# A nanobody against a Campylobacter YafQ toxin

A loop phenylalanine, bordered by charged side chains, marks this site on a YafQ family toxin from a Campylobacter type II toxin-antitoxin system. Every structure and binding outcome here is computed; nothing has been measured.

Target: MSREILFTKSYKKDIKKYKNKPEILKEINEVINKLARDEVLEPRFFDHQLKGNESEFRECHIKPDLLLKYKKNDVLFILIAVRLGLHSQIF

Starting nanobody: QVQLVESGGGLVQAGGSLRLSCAASGFTISSSFVYWYRQAPGKEREWVAAINTLSGDTRYADSVKGRFTISRDNAKNTVYLQMNSLKPEDTAVYYCNVDRSSSDTPSRFYWGQGTQVTVSA

Predicted starting complex, target first:
């Protein structure tokens, strides 16, 4: 059973830099799909809840320098991909 | 030529300590995911610890949390596993695994040859 995946306007902007990098896009989408299936991410993704006023979001490391910010809504059974980018530039 | 070489294994009494090293050559380890795995005879390989060498973030398997510490020394192009309070259950061949990747390059995985750790009762 897989959650519906929603992409924010910010995520849609973030992903455009990868439109011509299909291998990296595949890696990004594989992680998003694991999250949508409620698979527990392997420890290598460093998945964690954000702190403070961002505690509703989670973050995982798709690459050492590339982070995915997301949240899940269990009532609506959705996964929201919120942002994608380098730690210093987007988060 | 990319190469990973583990070292620091050996025989130690329960309660003792060892430090394993994973030295990389042919690439810079400072922007990688680096993992330690271990495999005991007749068992499946299991993940032990992970570090993002760029950010410094670390993770540990529950069985080693509080006893093992993964760290990096980017100047020596090396990742370490400090193993304290060793138990006979920690006996295994320990493998270093590197995911060399970035936002601009696909993942490429490299494995070392392994180093034997034996913990006597």
């Amino acid at each position: 059973m897989s959650r519906e995946i929603l992409f924010t306007k910010s995520y849609k902007k973030d992903i455009k830099k990868y439109k011509n990098k299909p291998e990296i896009l595949k890696e990004i989408n594989e992680v998003i799909n694991k999250l949508a299936r409620d698979e527990v991410l392997e420890p290598r993704f460093f998945d964690h809840q954000l702190k403070g006023n961002e505690s509703e979001f989670r973050e995982c490391h798709i690459k050492p320098d590339l982070l995915l910010k997301y949240k899940k809504n269990d009532v609506l059974f959705i996964l929201i991909a919120v942002r994608l980018g380098l730690h210093s530039q987007i988060f | 030529q990319v190469q990973l070489v583990e070292s620091g294994g050996g025989l130690v009494q329960a309660g003792g300590s060892l430090r394993l090293s994973c030295a990389a050559s042919g690439f810079t380890i400072s922007s990688s995911f680096v993992y330690w795995y271990r495999q005991a005879p007749g068992k499946e390989r299991e993940w032990v610890a992970a570090i993002n060498t760029l950010s410094g973030d670390t993770r540990y398997a529950d069985s080693v949390k509080g006893r093992f510490t993964i760290s990096r020394d980017n100047a020596k192009n090396t990742v370490y596993l400090q193993m304290n309070s060793l138990k006979p259950e920690d006996t295994a061949v320990y493998y270093c695994n590197v995911d060399r990747s970035s936002s601009d390059t696909p993942s490429r995985f490299y494995w070392g040859q392994g180093t034997q750790v034996t913990v006597s009762a």

Numbering is sequential along each chain, not by an antibody scheme. Replaced residues always belong to the binder, and each variant is compared with the incumbent, the best design so far.

## The Phe46 patch and its surroundings

We begin with phenylalanine 33 to leucine and aspartate 99 to glutamine. Phe33, in CDR1, rests on target Phe46 and His61 through Pro64, while Asp99, in CDR3, grazes target Arg44. In terms of binding, the pair presumably leaves the binder on par with the incumbent, which stays. Leu33 reaches Arg44 but gives up His61 through Lys63, and Gln99 hydrogen-bonds to Arg44, so gains and losses may cancel.

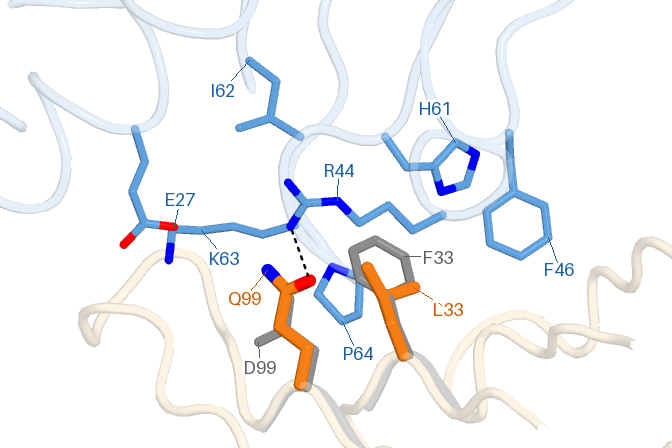
Leu33 and Gln99 near target Arg44 and Phe46, with old side chains gray, new ones orange and target residues blue. Each close-up shows one of several predicted models, with close polar atoms joined by dashes; the text follows the consensus of the predictions, so the two can differ.

Asparagine 52 to arginine comes with serine 107 to isoleucine. Asn52, in CDR2, hydrogen-bonds to target His61 and the Pro64 backbone; Ser107, in CDR3, bonds to target Glu27 and Lys63. Were the binder to take on both, the predicted result would be a large loss of binding. No reliable pose emerges. Both replacements remove small hydrogen-bonding side chains, and either could be responsible.

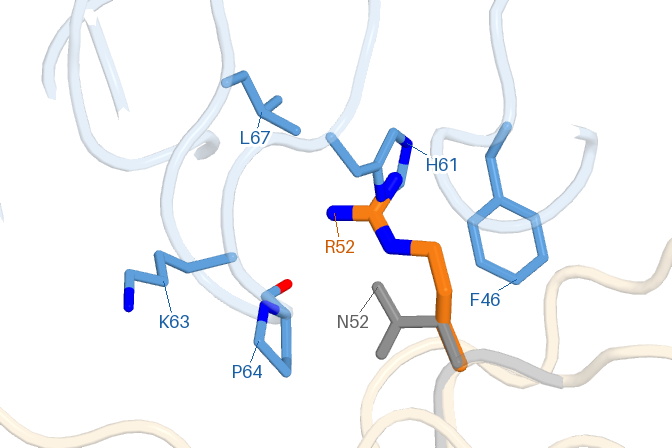
Asparagine 52 to arginine, laid onto the earlier pose, near target Phe46, His61 and Pro64.

## CDR3 along Lys63 and Asp65

Serine 102 to aspartate alters a residue that only brushes target Lys63 and Asp65. If it is applied, predicted binding falls sharply. The binder has no dependable placement, perhaps because this spot is exacting and a carboxylate sits poorly beside Asp65.

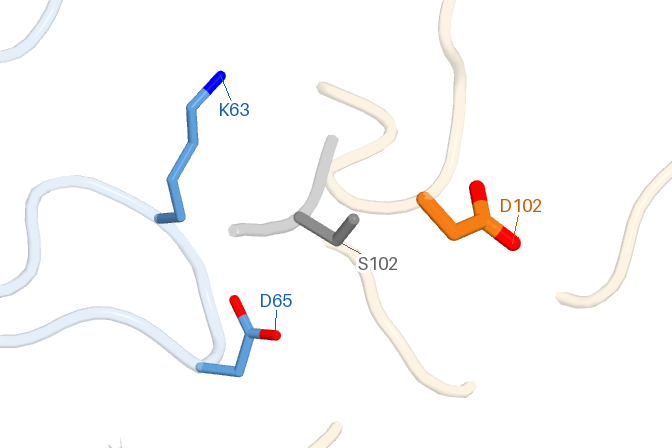
Serine 102 to aspartate, laid onto the earlier pose, beside target Lys63 and Asp65.

Next come serine 103 to glycine and aspartate 104 to methionine. Ser103 hydrogen-bonds to target Asp65 and touches Leu66; Asp104 forms a salt bridge with target Lys21. Following these replacements, the binder is expected to bind more weakly. The pose is uncertain, and losing the serine hydroxyl is one possible cause.

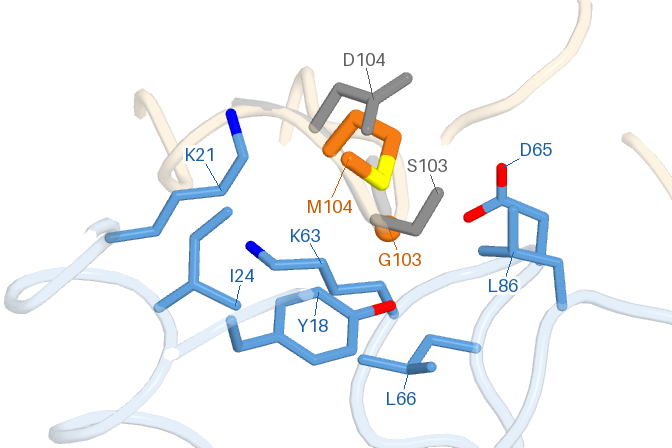
Gly103 and Met104 near target Lys21, Asp65 and Leu66.

Aspartate 104 to tyrosine, alone, also removes the bridge to target Lys21. When it is introduced, the modelled complex is tighter, and this variant becomes the incumbent. Tyr104 only skims target Lys21 and Ile24, so the contacts do not explain the gain, though the salt bridge appears dispensable.

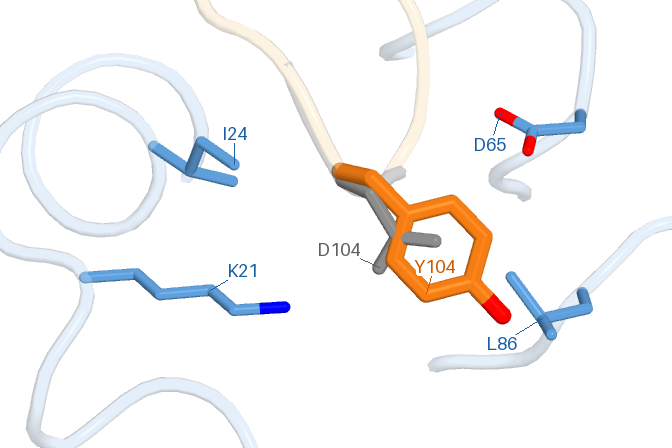
Aspartate 104 to tyrosine near target Lys21 and Ile24.

Serine 102 to threonine adds a methyl group where the serine lightly meets target Ile24, Lys63 and Asp65. This presumably makes the binder inferior to the incumbent. Thr102 still grazes Lys63 and Asp65 but not Ile24; branching may disturb the loop's shape.

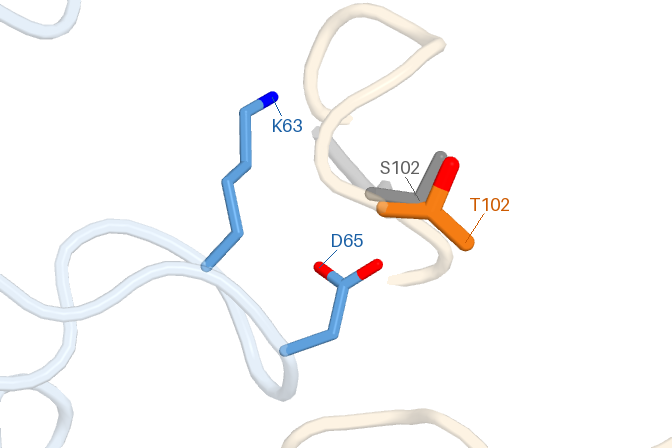
Serine 102 to threonine beside target Lys63 and Asp65.

## Around Pro64 and Phe46

Serine 32 to phenylalanine enlarges a CDR1 residue that scarcely reaches target Pro64. Were the binder to adopt it, we would expect a loss of binding. The ring gains no packing, while binder Phe33 loses target Ile62 and binder Ser107 loses its bond to Lys63, suggesting that the bulk shifts the loops.

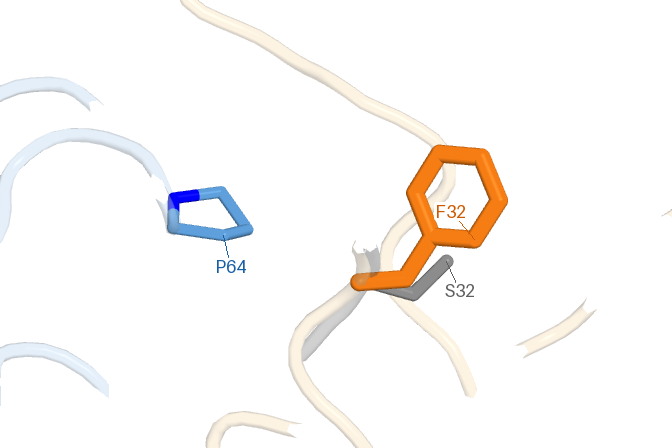
Serine 32 to phenylalanine near target Pro64.

Serine 101 to methionine lengthens a CDR3 side chain lying against target Lys63. If it is made, computed binding drops steeply. No trustworthy pose results; there is probably too little room for a long side chain.

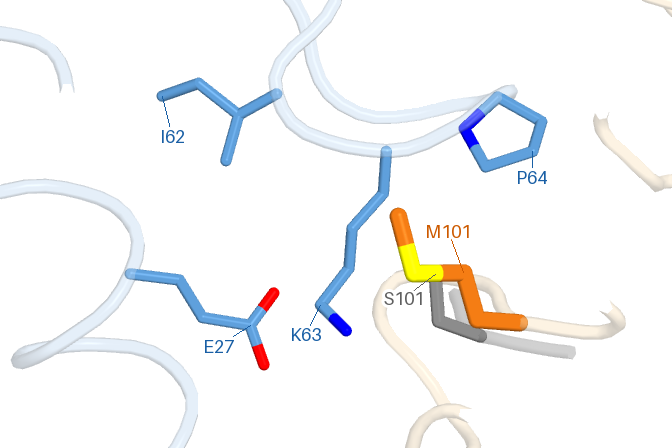
Serine 101 to methionine near target Glu27, Lys63 and Pro64.

Alanine 50 to valine affects a CDR2 residue resting on target Phe46. Following this replacement, the binder is predicted to bind more strongly, and Val50 is carried forward. It contacts target Pro43 and Arg44 as well as Phe46, and binder Phe33 now reaches Arg44. The extra methyl groups likely fill spare space beside the target's ring.

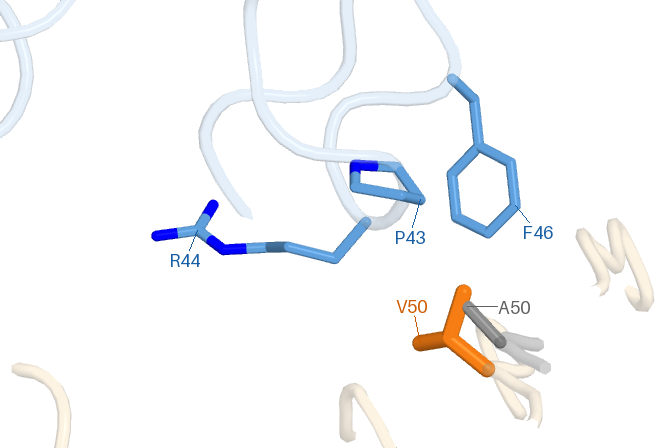
Alanine 50 to valine against target Pro43, Arg44 and Phe46.

Serine 31 to threonine is paired with serine 101 to glycine. Ser31, in CDR1, grazes target Pro64, and Ser101 by now hydrogen-bonds to target Lys63. When both are introduced, the predicted complex is tighter, giving a new incumbent. Thr31 sits against target Pro64 and Asp65, while Gly101 only brushes Lys63 and Pro64. Better packing, relieved crowding or both could account for it.

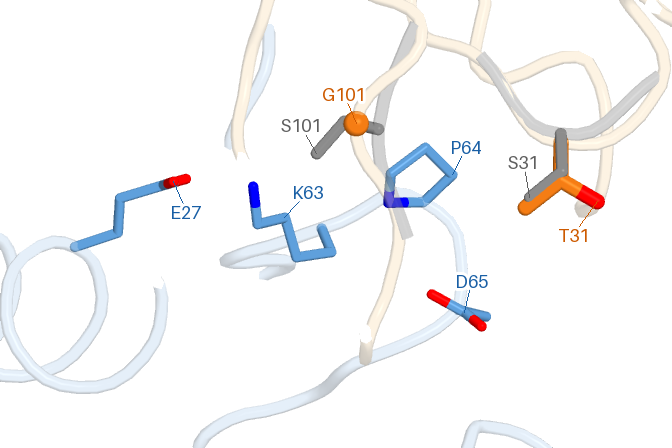
Thr31 and Gly101 near target Lys63, Pro64 and Asp65.

Threonine 31 to methionine changes that contact with target Pro64 and Asp65. For binding, it presumably puts the variant level with the incumbent, so threonine stays. Met31 covers the same residues, suggesting that extra length adds little. At target Arg44, binder Asp99 gains a salt bridge as binder Tyr35 loses a hydrogen bond.

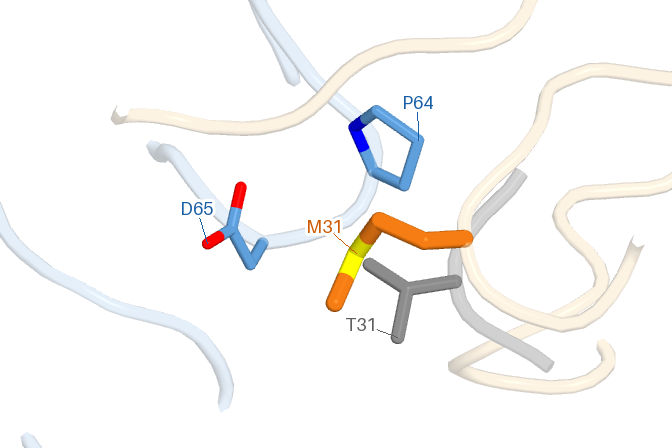
Threonine 31 to methionine beside target Pro64 and Asp65.

Phenylalanine 33 to tryptophan accompanies tyrosine 104 to isoleucine. Phe33 lies on target Arg44, Phe46, His61, Lys63 and Pro64; Tyr104 skims target Lys21 and Ile24. Were the binder to accept both, predicted binding would suffer. Trp33 bonds to the Arg44 backbone and gains Phe45 and Ile62 but leaves Phe46, while Ile104 remains peripheral. Binder Thr31 loses Pro64 and binder Ser107 loses a bond to Glu27. The larger ring may shift the interface, though neither replacement is isolated.

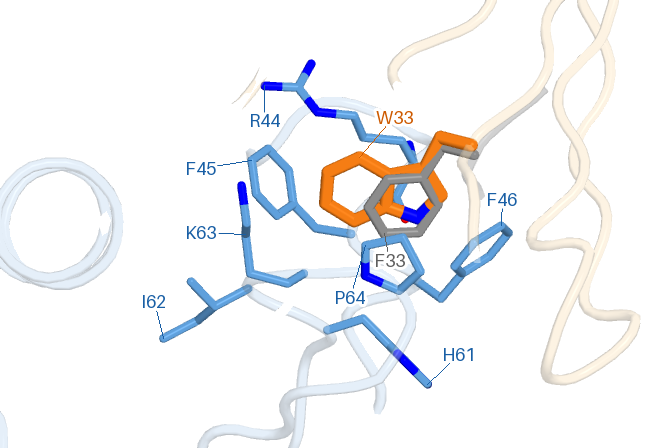
Phenylalanine 33 to tryptophan near target Arg44, Phe46 and His61.

## The Asp47 backbone and the CDR3 loop

Arginine 59 to tyrosine arrives with serine 102 to leucine. Arg59, in CDR2, lies on target Phe46 and hydrogen-bonds to the Asp47 backbone; Ser102 grazes target Ile24 and Lys63 through Asp65. If both are applied, modelled binding goes down drastically. There is no credible pose to inspect, and a lost backbone bond or crowding at 102 could each contribute.

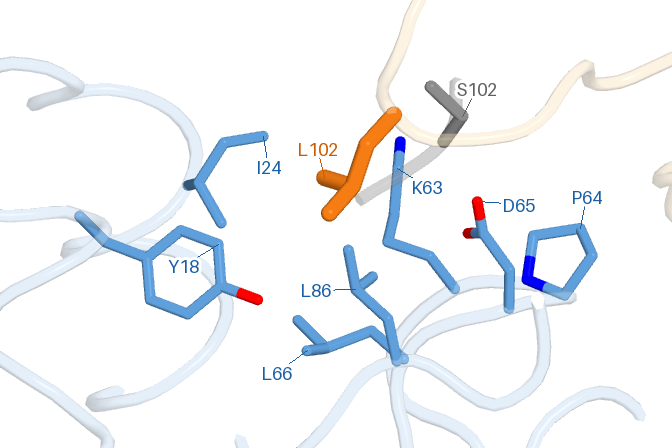
Serine 102 to leucine near target Ile24, Lys63 and Asp65.

Serine 102 to glycine instead removes the side chain making those light contacts. Following this replacement, the binder is expected to bind more weakly. Gly102 brushes only target Lys63 and Asp65. Binder Leu54 and Tyr104 gain packing, but Thr31 loses target Asp65 and Tyr35 its bond to target Arg44. With larger and smaller residues both faring worse, serine may be setting the loop's conformation.

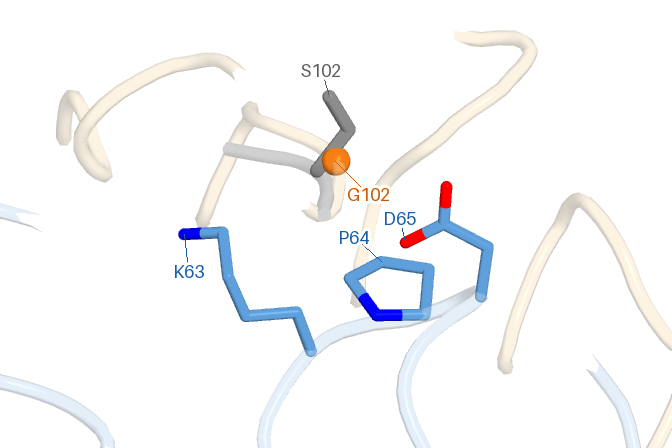
Serine 102 to glycine near target Lys63, Pro64 and Asp65.

## Arg44 and the edges of the site

Tyrosine 35 to glutamine removes a CDR1 ring that leans on target Arg44 and hydrogen-bonds to it. When it is introduced, the computed complex is tighter, and this variant takes over as incumbent. Gln35 hardly touches Arg44, but binder Phe109, in CDR3, now packs there. The slimmer side chain may let the arginine settle against that ring.

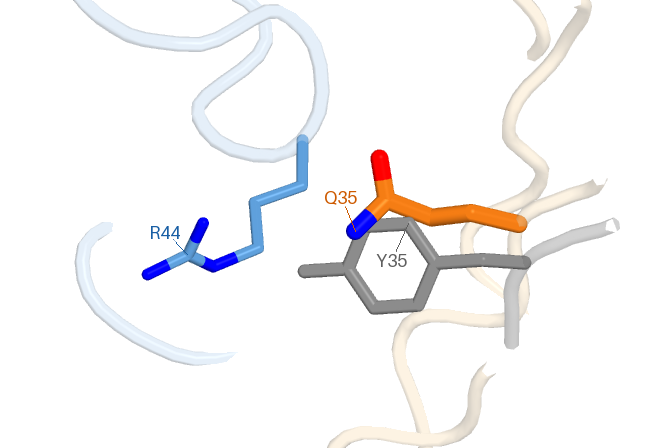
Tyrosine 35 to glutamine beside target Arg44.

Arginine 59 to asparagine is combined with proline 106 to phenylalanine. Arg59 holds target Phe46 and the Asp47 backbone; Pro106, in CDR3, rests on target Glu23. Together they presumably make a poorer binder than the incumbent. Asn59 keeps Phe46 but bonds to the target's Pro43 backbone instead, and Phe106 barely reaches Glu23. Binder Ser103 loses its bonds to target Asp65, while binder Asp99 pairs with target Lys63 close to the like-charged Glu27. Losing the rigid proline may rearrange CDR3, though either replacement could matter.

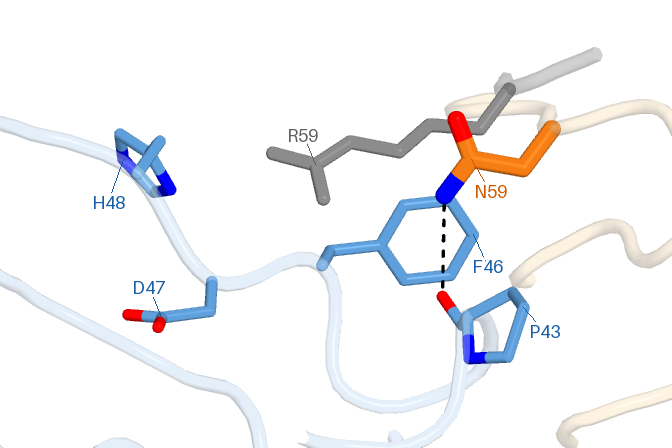
Arginine 59 to asparagine near target Pro43, Phe46 and Asp47.

Glutamine 35 to tyrosine goes with phenylalanine 109 to isoleucine; Gln35 grazes target Arg44 and Phe109 packs against it. Were the binder to take on both, the expected result would be weaker binding. Tyr35 regains its Arg44 contacts, Ile109 makes no lasting contact, and binder Ser107 loses bonds to target Glu27 and Lys63. This fits the idea that Phe109 is the better partner for Arg44.

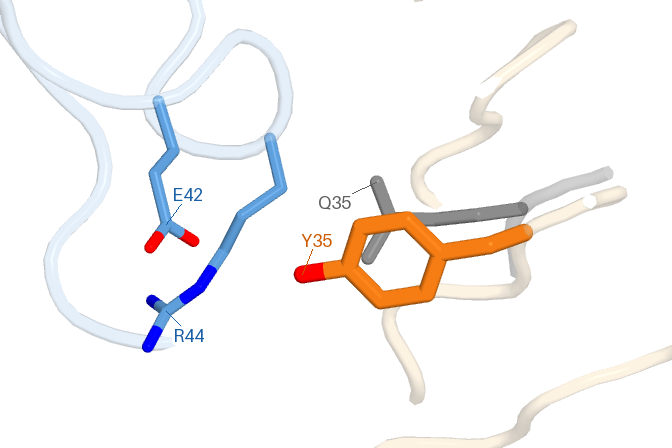
Glutamine 35 to tyrosine near target Glu42 and Arg44.

## What this surface wants

The best design carries Thr31, Gln35, Val50, Gly101 and Tyr104. Its modelled interface is confident, and its predicted binding far exceeds that of the start.

Best design: QVQLVESGGGLVQAGGSLRLSCAASGFTISTSFVQWYRQAPGKEREWVAVINTLSGDTRYADSVKGRFTISRDNAKNTVYLQMNSLKPEDTAVYYCNVDRGSSYTPSRFYWGQGTQVTVSA

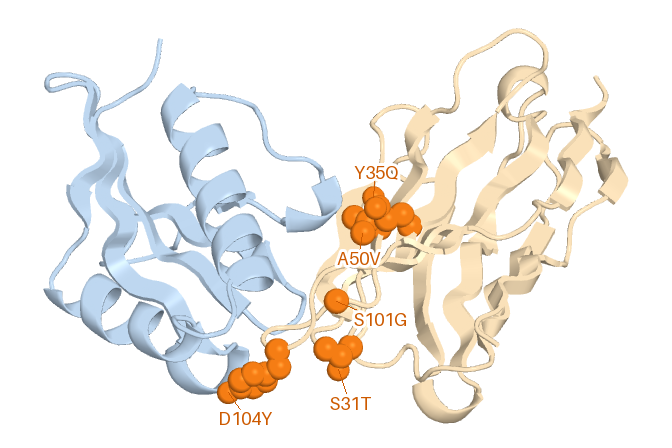
The final complex, target pale blue and binder pale orange, with side chains that differ from the start as orange spheres.

The predictions favor moderately sized hydrophobic cover over target Phe46 and its neighbors, from binder Phe33 and Val50, with framework Trp47 on target Pro43. Binder Asn52 and Arg59 add hydrogen bonds to target His61 and nearby backbone. Target Arg44 is best served by binder Phe109 and a salt bridge from Asp99, with glutamine rather than tyrosine at 35.

In CDR3, the models favor a tiny residue at 101, serine at 102, tyrosine over aspartate at 104, and retained hydroxyls at 103 and 107 for target Asp65, Glu27 and Lys63. Threonine or methionine serves at binder position 31. They argue against bulk at binder positions 32 and 101, against replacing Ser102, and against assuming that every salt bridge or hydrogen bond is worth keeping.